# Side-chain swaps in a nanobody designed against an arsenical resistance operon repressor

The target is the arsenical resistance operon repressor from Megamonas.

Target sequence: MEKIIYIKIFKALSDETRLNILQEIAIHEEICVCKLMEKFTIAQSKLSYHLKLLLEASLINVKSKGKWNFYSINMETLQNVLSENMIKTLFDK

Starting nanobody, numbered sequentially along the chain: EVQLVESGGGLVQPGGSLTLSCAASGFTFSDYGMAWYRQAPGKKRELVAGILPNGIPLYMDSVKGRFTISRDNAKNSVYLQMNSLRAEDTAVYYCAALRGGDLGEVDYWGQGTLVTVSS

All structures and binding outcomes here are computed predictions, not measurements.

## Step 1: L98P

L98, in the binder's CDR3, rests against target F10, K11 and S14. With proline there, the nanobody is expected to be a stronger binder, and it becomes the parent sequence. P98 only grazes F10, but the binder shifts: its I56 gains target M86 and its L103 reaches target I7 and F10, while CDR1 loses backbone hydrogen bonds. Proline may help by constraining the loop.

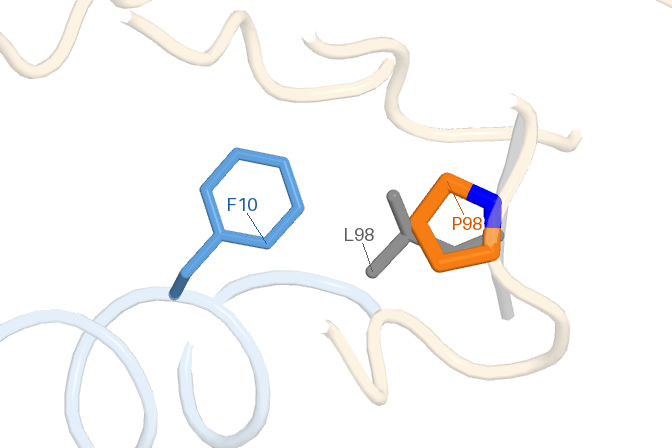
L98P near target F10, with the old binder laid onto the new pose (old side chain gray, new orange, target residues blue). Dashes in these pictures mark polar contacts in a single prediction; only those that persist from model to model count as bonds in the text.

## Step 2: I56R

In CDR2, I56 lies against target M86 and L90. Arginine is expected to make a much weaker binder and is discarded. No reliable pose emerges, plausibly because this hydrophobic patch cannot accommodate a charge.

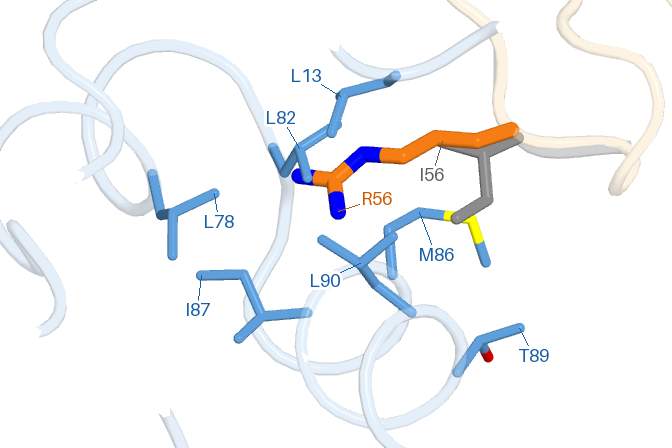
I56R laid onto the earlier pose, near target M86, T89 and L90.

## Step 3: N54R and D102E

Binder N54 brushes target L19 and L90, and binder D102 brushes target K11. The pair is expected to give a stronger binder, and both swaps are kept.

In a shifted pose, R54 forms a salt bridge with target E16, packs against L19, and hydrogen-bonds to N20, Q23 and the L90 backbone. E102 only skims target K46 and Y49. CDR1 gains contact with target D15 and E16, while binder L103 loses its packing. Arginine's reach and charge probably matter most, though this step does not separate the swaps.

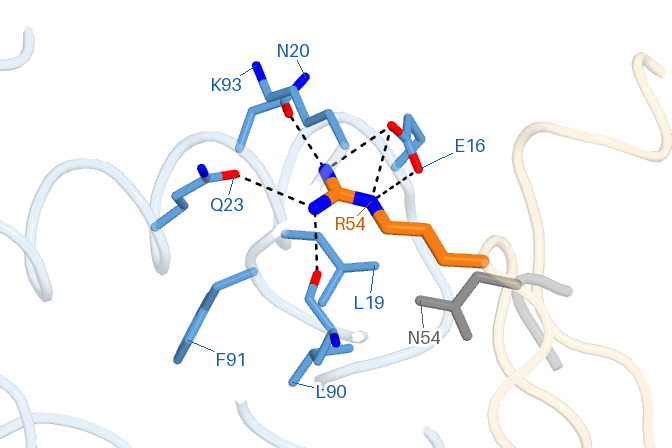
N54R among target E16, L19, N20, Q23 and L90.

## Step 4: G101R

G101 in CDR3 has no lasting target contact. A much weaker binder is expected with arginine, so glycine stays. The variant cannot be placed with confidence; the loop may lack room for so large a side chain.

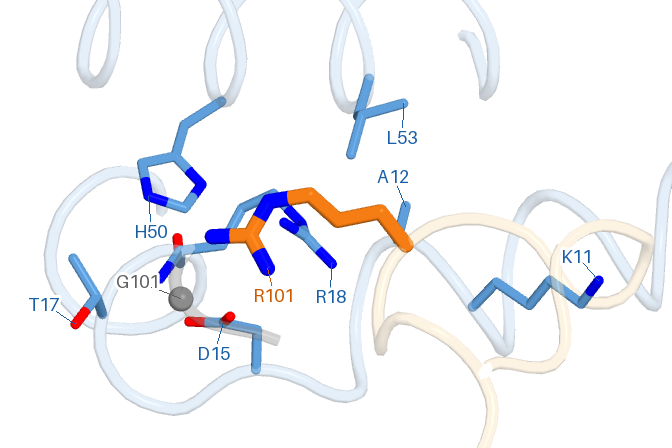
G101R laid onto the earlier pose, near target K11, D15 and R18.

## Step 5: D107T

D107 in CDR3 forms a salt bridge with target K11. Predicted binding is about the same with threonine, and the parent sequence stands. T107 hardly reaches K11, suggesting that the bridge is dispensable.

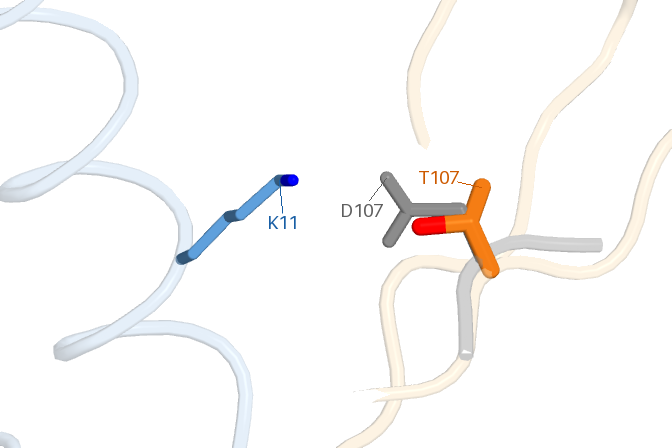
D107T beside target K11.

## Step 6: G101S and L103T

Neither G101 nor L103 in CDR3 touches the target steadily. This variant is expected to be a stronger binder and becomes the parent sequence. The S101 backbone hydrogen-bonds to target Y49, and binder E102 gains a hydrogen bond to target S45. T103 stays out of contact. Small polar residues may settle the loop, but neither swap can be credited alone.

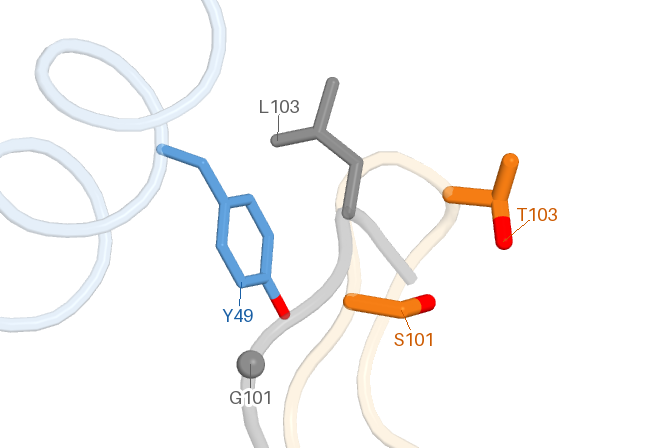
G101S and L103T with target Y49, the old binder laid onto the new pose.

## Step 7: G100N

Binder G100 lightly touches target Y49. Asparagine leaves expected binding essentially unchanged and is not kept. N100 leans on Y49 while binder E102 loses its bond to target S45, so gain and loss may cancel.

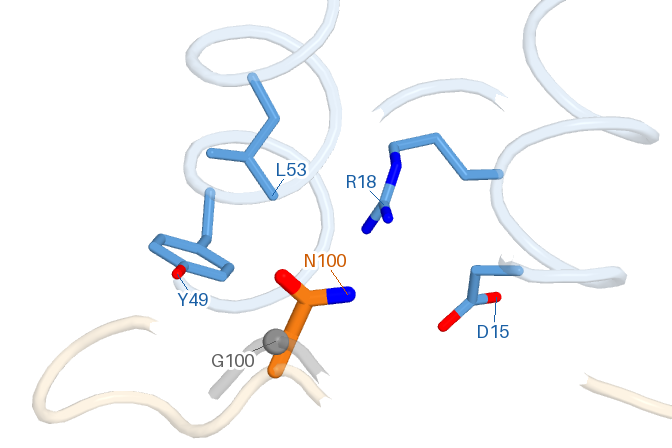
G100N near target D15, R18, Y49 and L53.

## Step 8: R54N and S101G

Both swaps restore starting residues. Binder R54 engages target E16, L19, N20, L90 and K93, and the S101 backbone bonds to target Y49. The result is expected to be a much weaker binder and is dropped. N54 retains only L19. G101 preserves the Y49 bond, although binder E102 lets go of target S45. Losing arginine's polar network is the likeliest cause, but the swaps are not separated here.

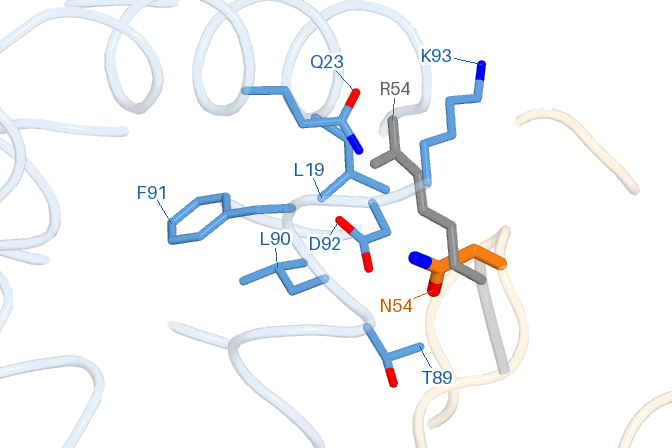
R54N near target L19, Q23, L90 and K93.

## Step 9: R54G

Here binder R54, with its salt bridge to target E16 and surrounding contacts, is replaced alone. The glycine variant is expected to be a weaker binder, so arginine remains. G54 makes no steady contact, and binder D31 stops packing against E16. This supports a contribution from the arginine side chain itself.

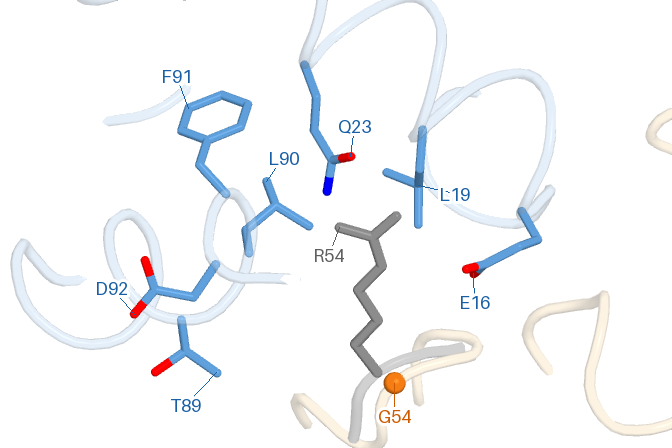
R54G near target E16, L19, Q23 and L90.

## Step 10: L52R

L52 in CDR2 sits against target F10 and L13. The swap is expected to yield a far weaker binder and is rejected. No dependable pose is found, probably because a charged group would be buried against nonpolar side chains.

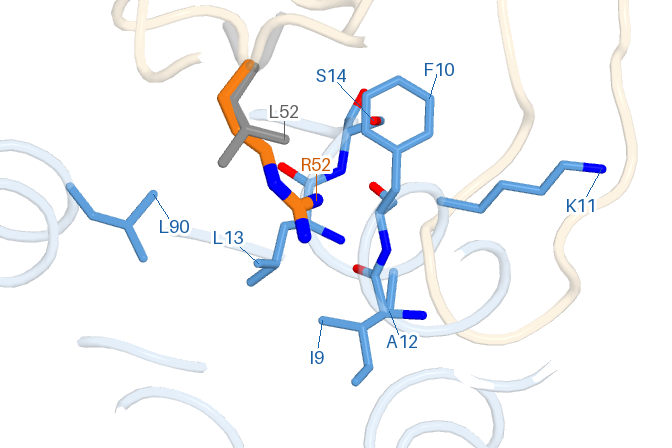
L52R laid onto the earlier pose, near target F10, L13 and S14.

## Step 11: G100I

Isoleucine replaces binder G100, which grazes target Y49. Neither a stronger nor a weaker binder is expected, and the parent sequence is retained. I100 finds no steady partner, and the hydrogen bonds from binder S101 and E102 to target Y49 and S45 disappear, suggesting that they contribute little.

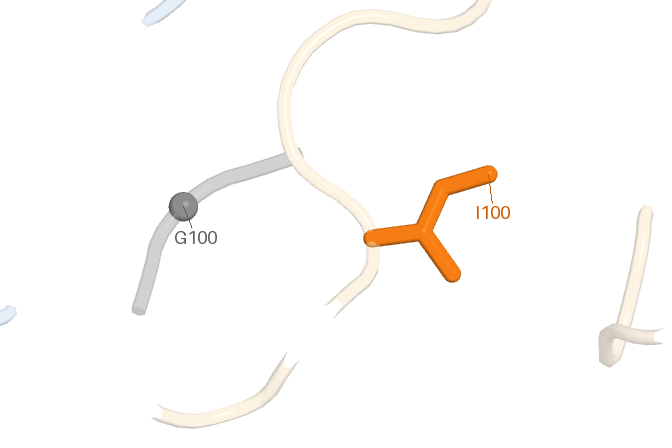
G100I with the old binder laid onto the new pose and no target residue close enough to draw.

## Step 12: P53F and P98I

Binder P53 contacts target S14, D15 and L19, while binder P98 contacts target F10 and K11. Replacing both is expected to produce a much weaker binder, so the prolines stay. F53 adds target E16, and I98 keeps only F10. Contacts appear at target Y6 and L82, but binder D31 and Y32 lose their hold on E16 and D15. The ring may displace CDR1, or the loops may need proline's rigidity.

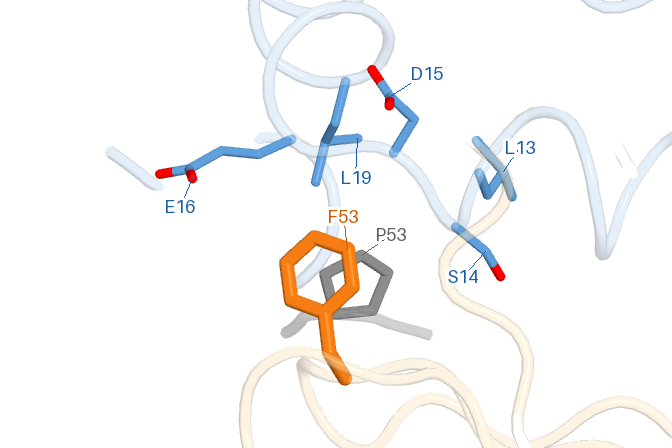
P53F beside target S14, D15, E16 and L19.

## Step 13: G33R

G33 in CDR1 shares a backbone-to-backbone hydrogen bond with target S14. With arginine, a far weaker binder is expected, and the swap is set aside. The complex has no trustworthy pose; such close backbones probably leave no space for a long side chain.

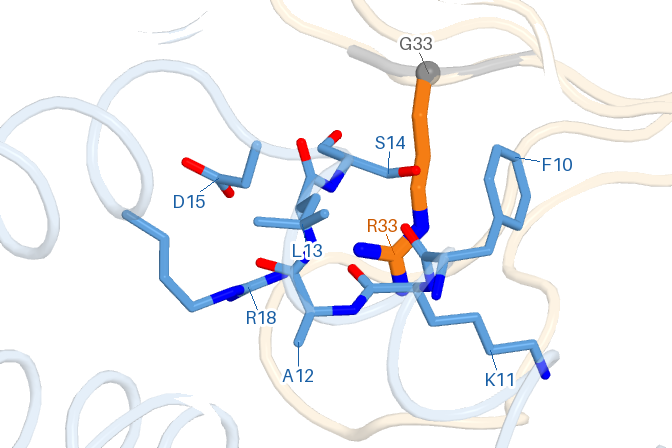
G33R laid onto the earlier pose, near target F10, S14 and D15.

## Step 14: P98T and E102D

Binder P98 rests on target F10 and K11, and binder E102 hydrogen-bonds to target S45. Together the swaps are expected to make a much weaker binder, and neither is kept. The pose shifts, leaving T98 just brushing target S14. D102 engages target Y49 and forms a salt bridge with K52, but binder Y32, A35 and M60 lose target D15, F10 and K3, respectively. Removing proline may unseat the wider interface, although D102 could share responsibility.

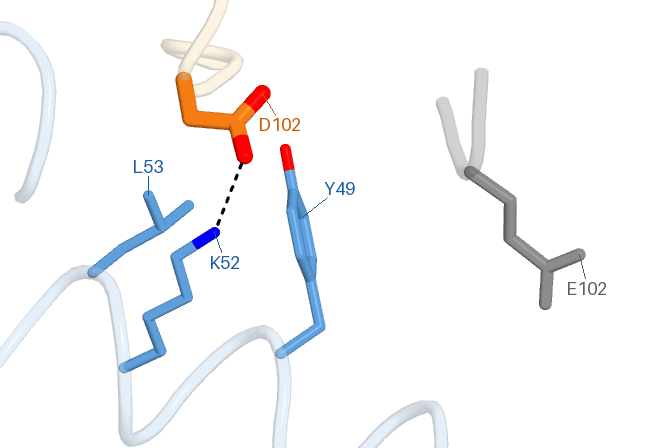
E102D near target Y49, K52 and L53, the old binder laid onto the new pose.

## Step 15: D107Y

Binder D107 pairs with the charge of target K11. The tyrosine variant is expected to be a weaker binder and is not adopted. Y107 packs against K11, while binder P98 loses that contact. Since threonine is tolerated, bulk is a likelier cause than the missing salt bridge.

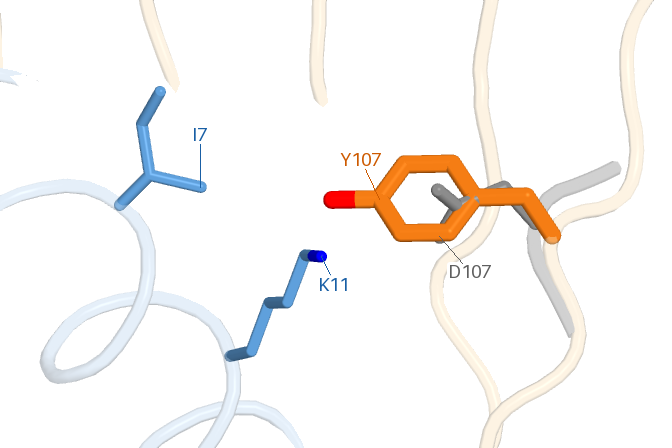
D107Y beside target I7 and K11.

## Step 16: R54L and G104D

Binder R54 makes polar bonds to target E16, N20 and L90, and binder G104 skims target Y49. A much weaker binder is expected from this pair, leaving the parent sequence unchanged. L54 packs against target L19 and L90, and D104 has no steady partner. Binder E102 trades target S45 for a salt bridge with K46, and binder D31 sits near the like-charged E16. Nonpolar packing seems a poor substitute for arginine, though D104 may also hurt.

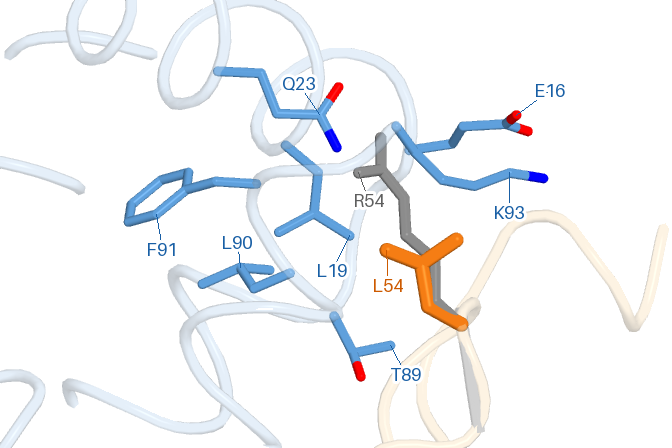
R54L among target E16, L19, L90 and K93.

## Step 17: Y32F

Y32 in CDR1 lies against target D15. Phenylalanine is expected to bind about equally well and is not carried forward. F32 keeps the contact, implying that the hydroxyl adds little.

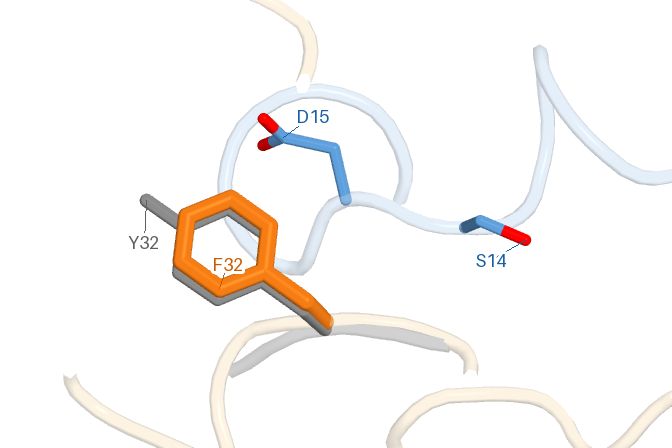
Y32F beside target S14 and D15.

## Step 18: L52F and D107N

Binder L52 touches target F10 and L13, and binder D107 bridges to target K11. This combination is expected to be a much weaker binder and is discarded. F52 keeps its partners and adds target L82, while N107 scarcely meets K11. Given threonine's tolerance at 107, crowding by F52 is the more plausible cause, though the contacts do not show it.

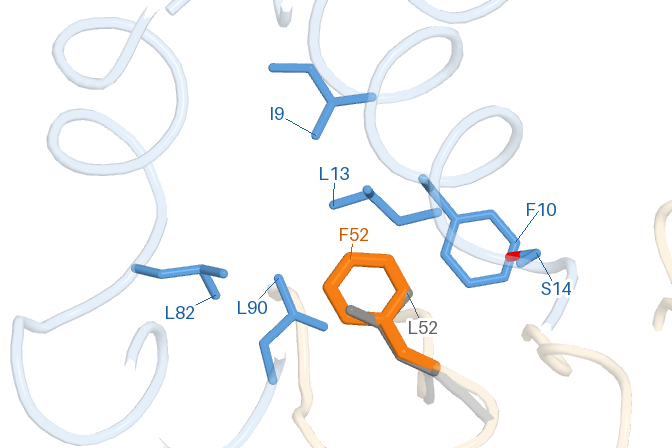
L52F among target F10, L13 and L82.

## Step 19: G55D

G55 in CDR2 makes no persistent target contact. Expected binding hardly changes with aspartate, and glycine is retained. D55 also has no steady partner and presumably faces solvent.

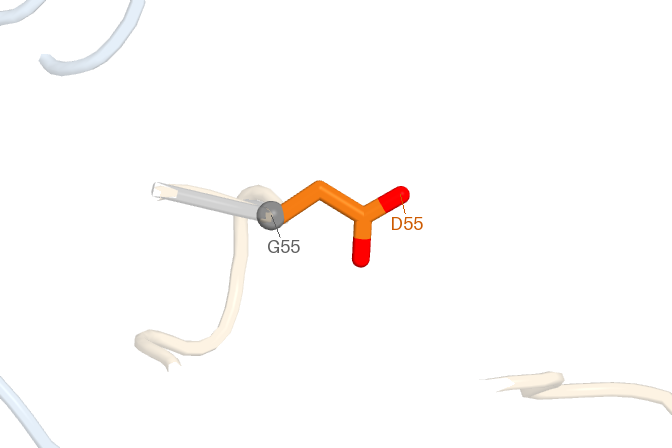
G55D, with no target residue close enough to draw.

## The design with N54R, L98P, G101S, D102E and L103T

The best design combines the swaps from steps 1, 3 and 6. It is expected to be a much stronger binder than the starting nanobody, and its interface is predicted with confidence.

Final sequence: EVQLVESGGGLVQPGGSLTLSCAASGFTFSDYGMAWYRQAPGKKRELVAGILPRGIPLYMDSVKGRFTISRDNAKNSVYLQMNSLRAEDTAVYYCAAPRGSETGEVDYWGQGTLVTVSS

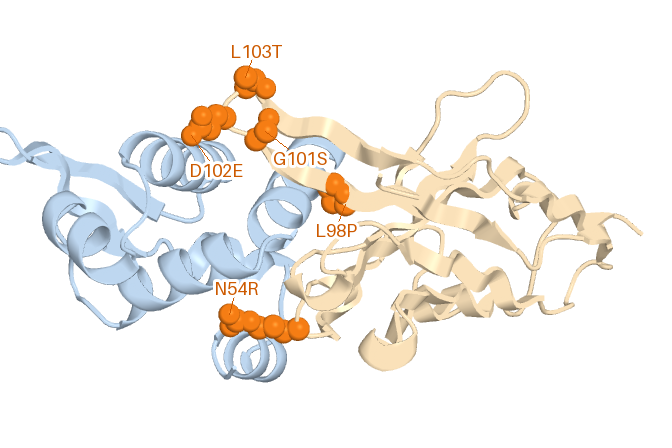
The whole final complex, with the target pale blue, the binder pale orange and side chains that differ from the start as orange spheres.

The predictions favor a hydrophobic center, with binder A35, L52, L58 and P98 around target F10, and binder I56 against target M86 and T89. Beside it, they favor arginine at binder position 54, long enough to cross target L19 and bond with E16, N20 and the L90 backbone. Glycine at binder position 33 suits the close approach to target S14. CDR3 fares best with proline at 98 and the small polar pair S101 and T103.

The swaps to avoid are arginine at binder positions 33, 52, 56 or 101 and tyrosine at 107. Phenylalanine at 52 or 53 is also suspect, though each appears only alongside another swap. Y32F, G55D, G100N, G100I and D107T are tolerated without predicted gain, and new peripheral contacts do not appear to repay disturbing the fit along target F10 to E16.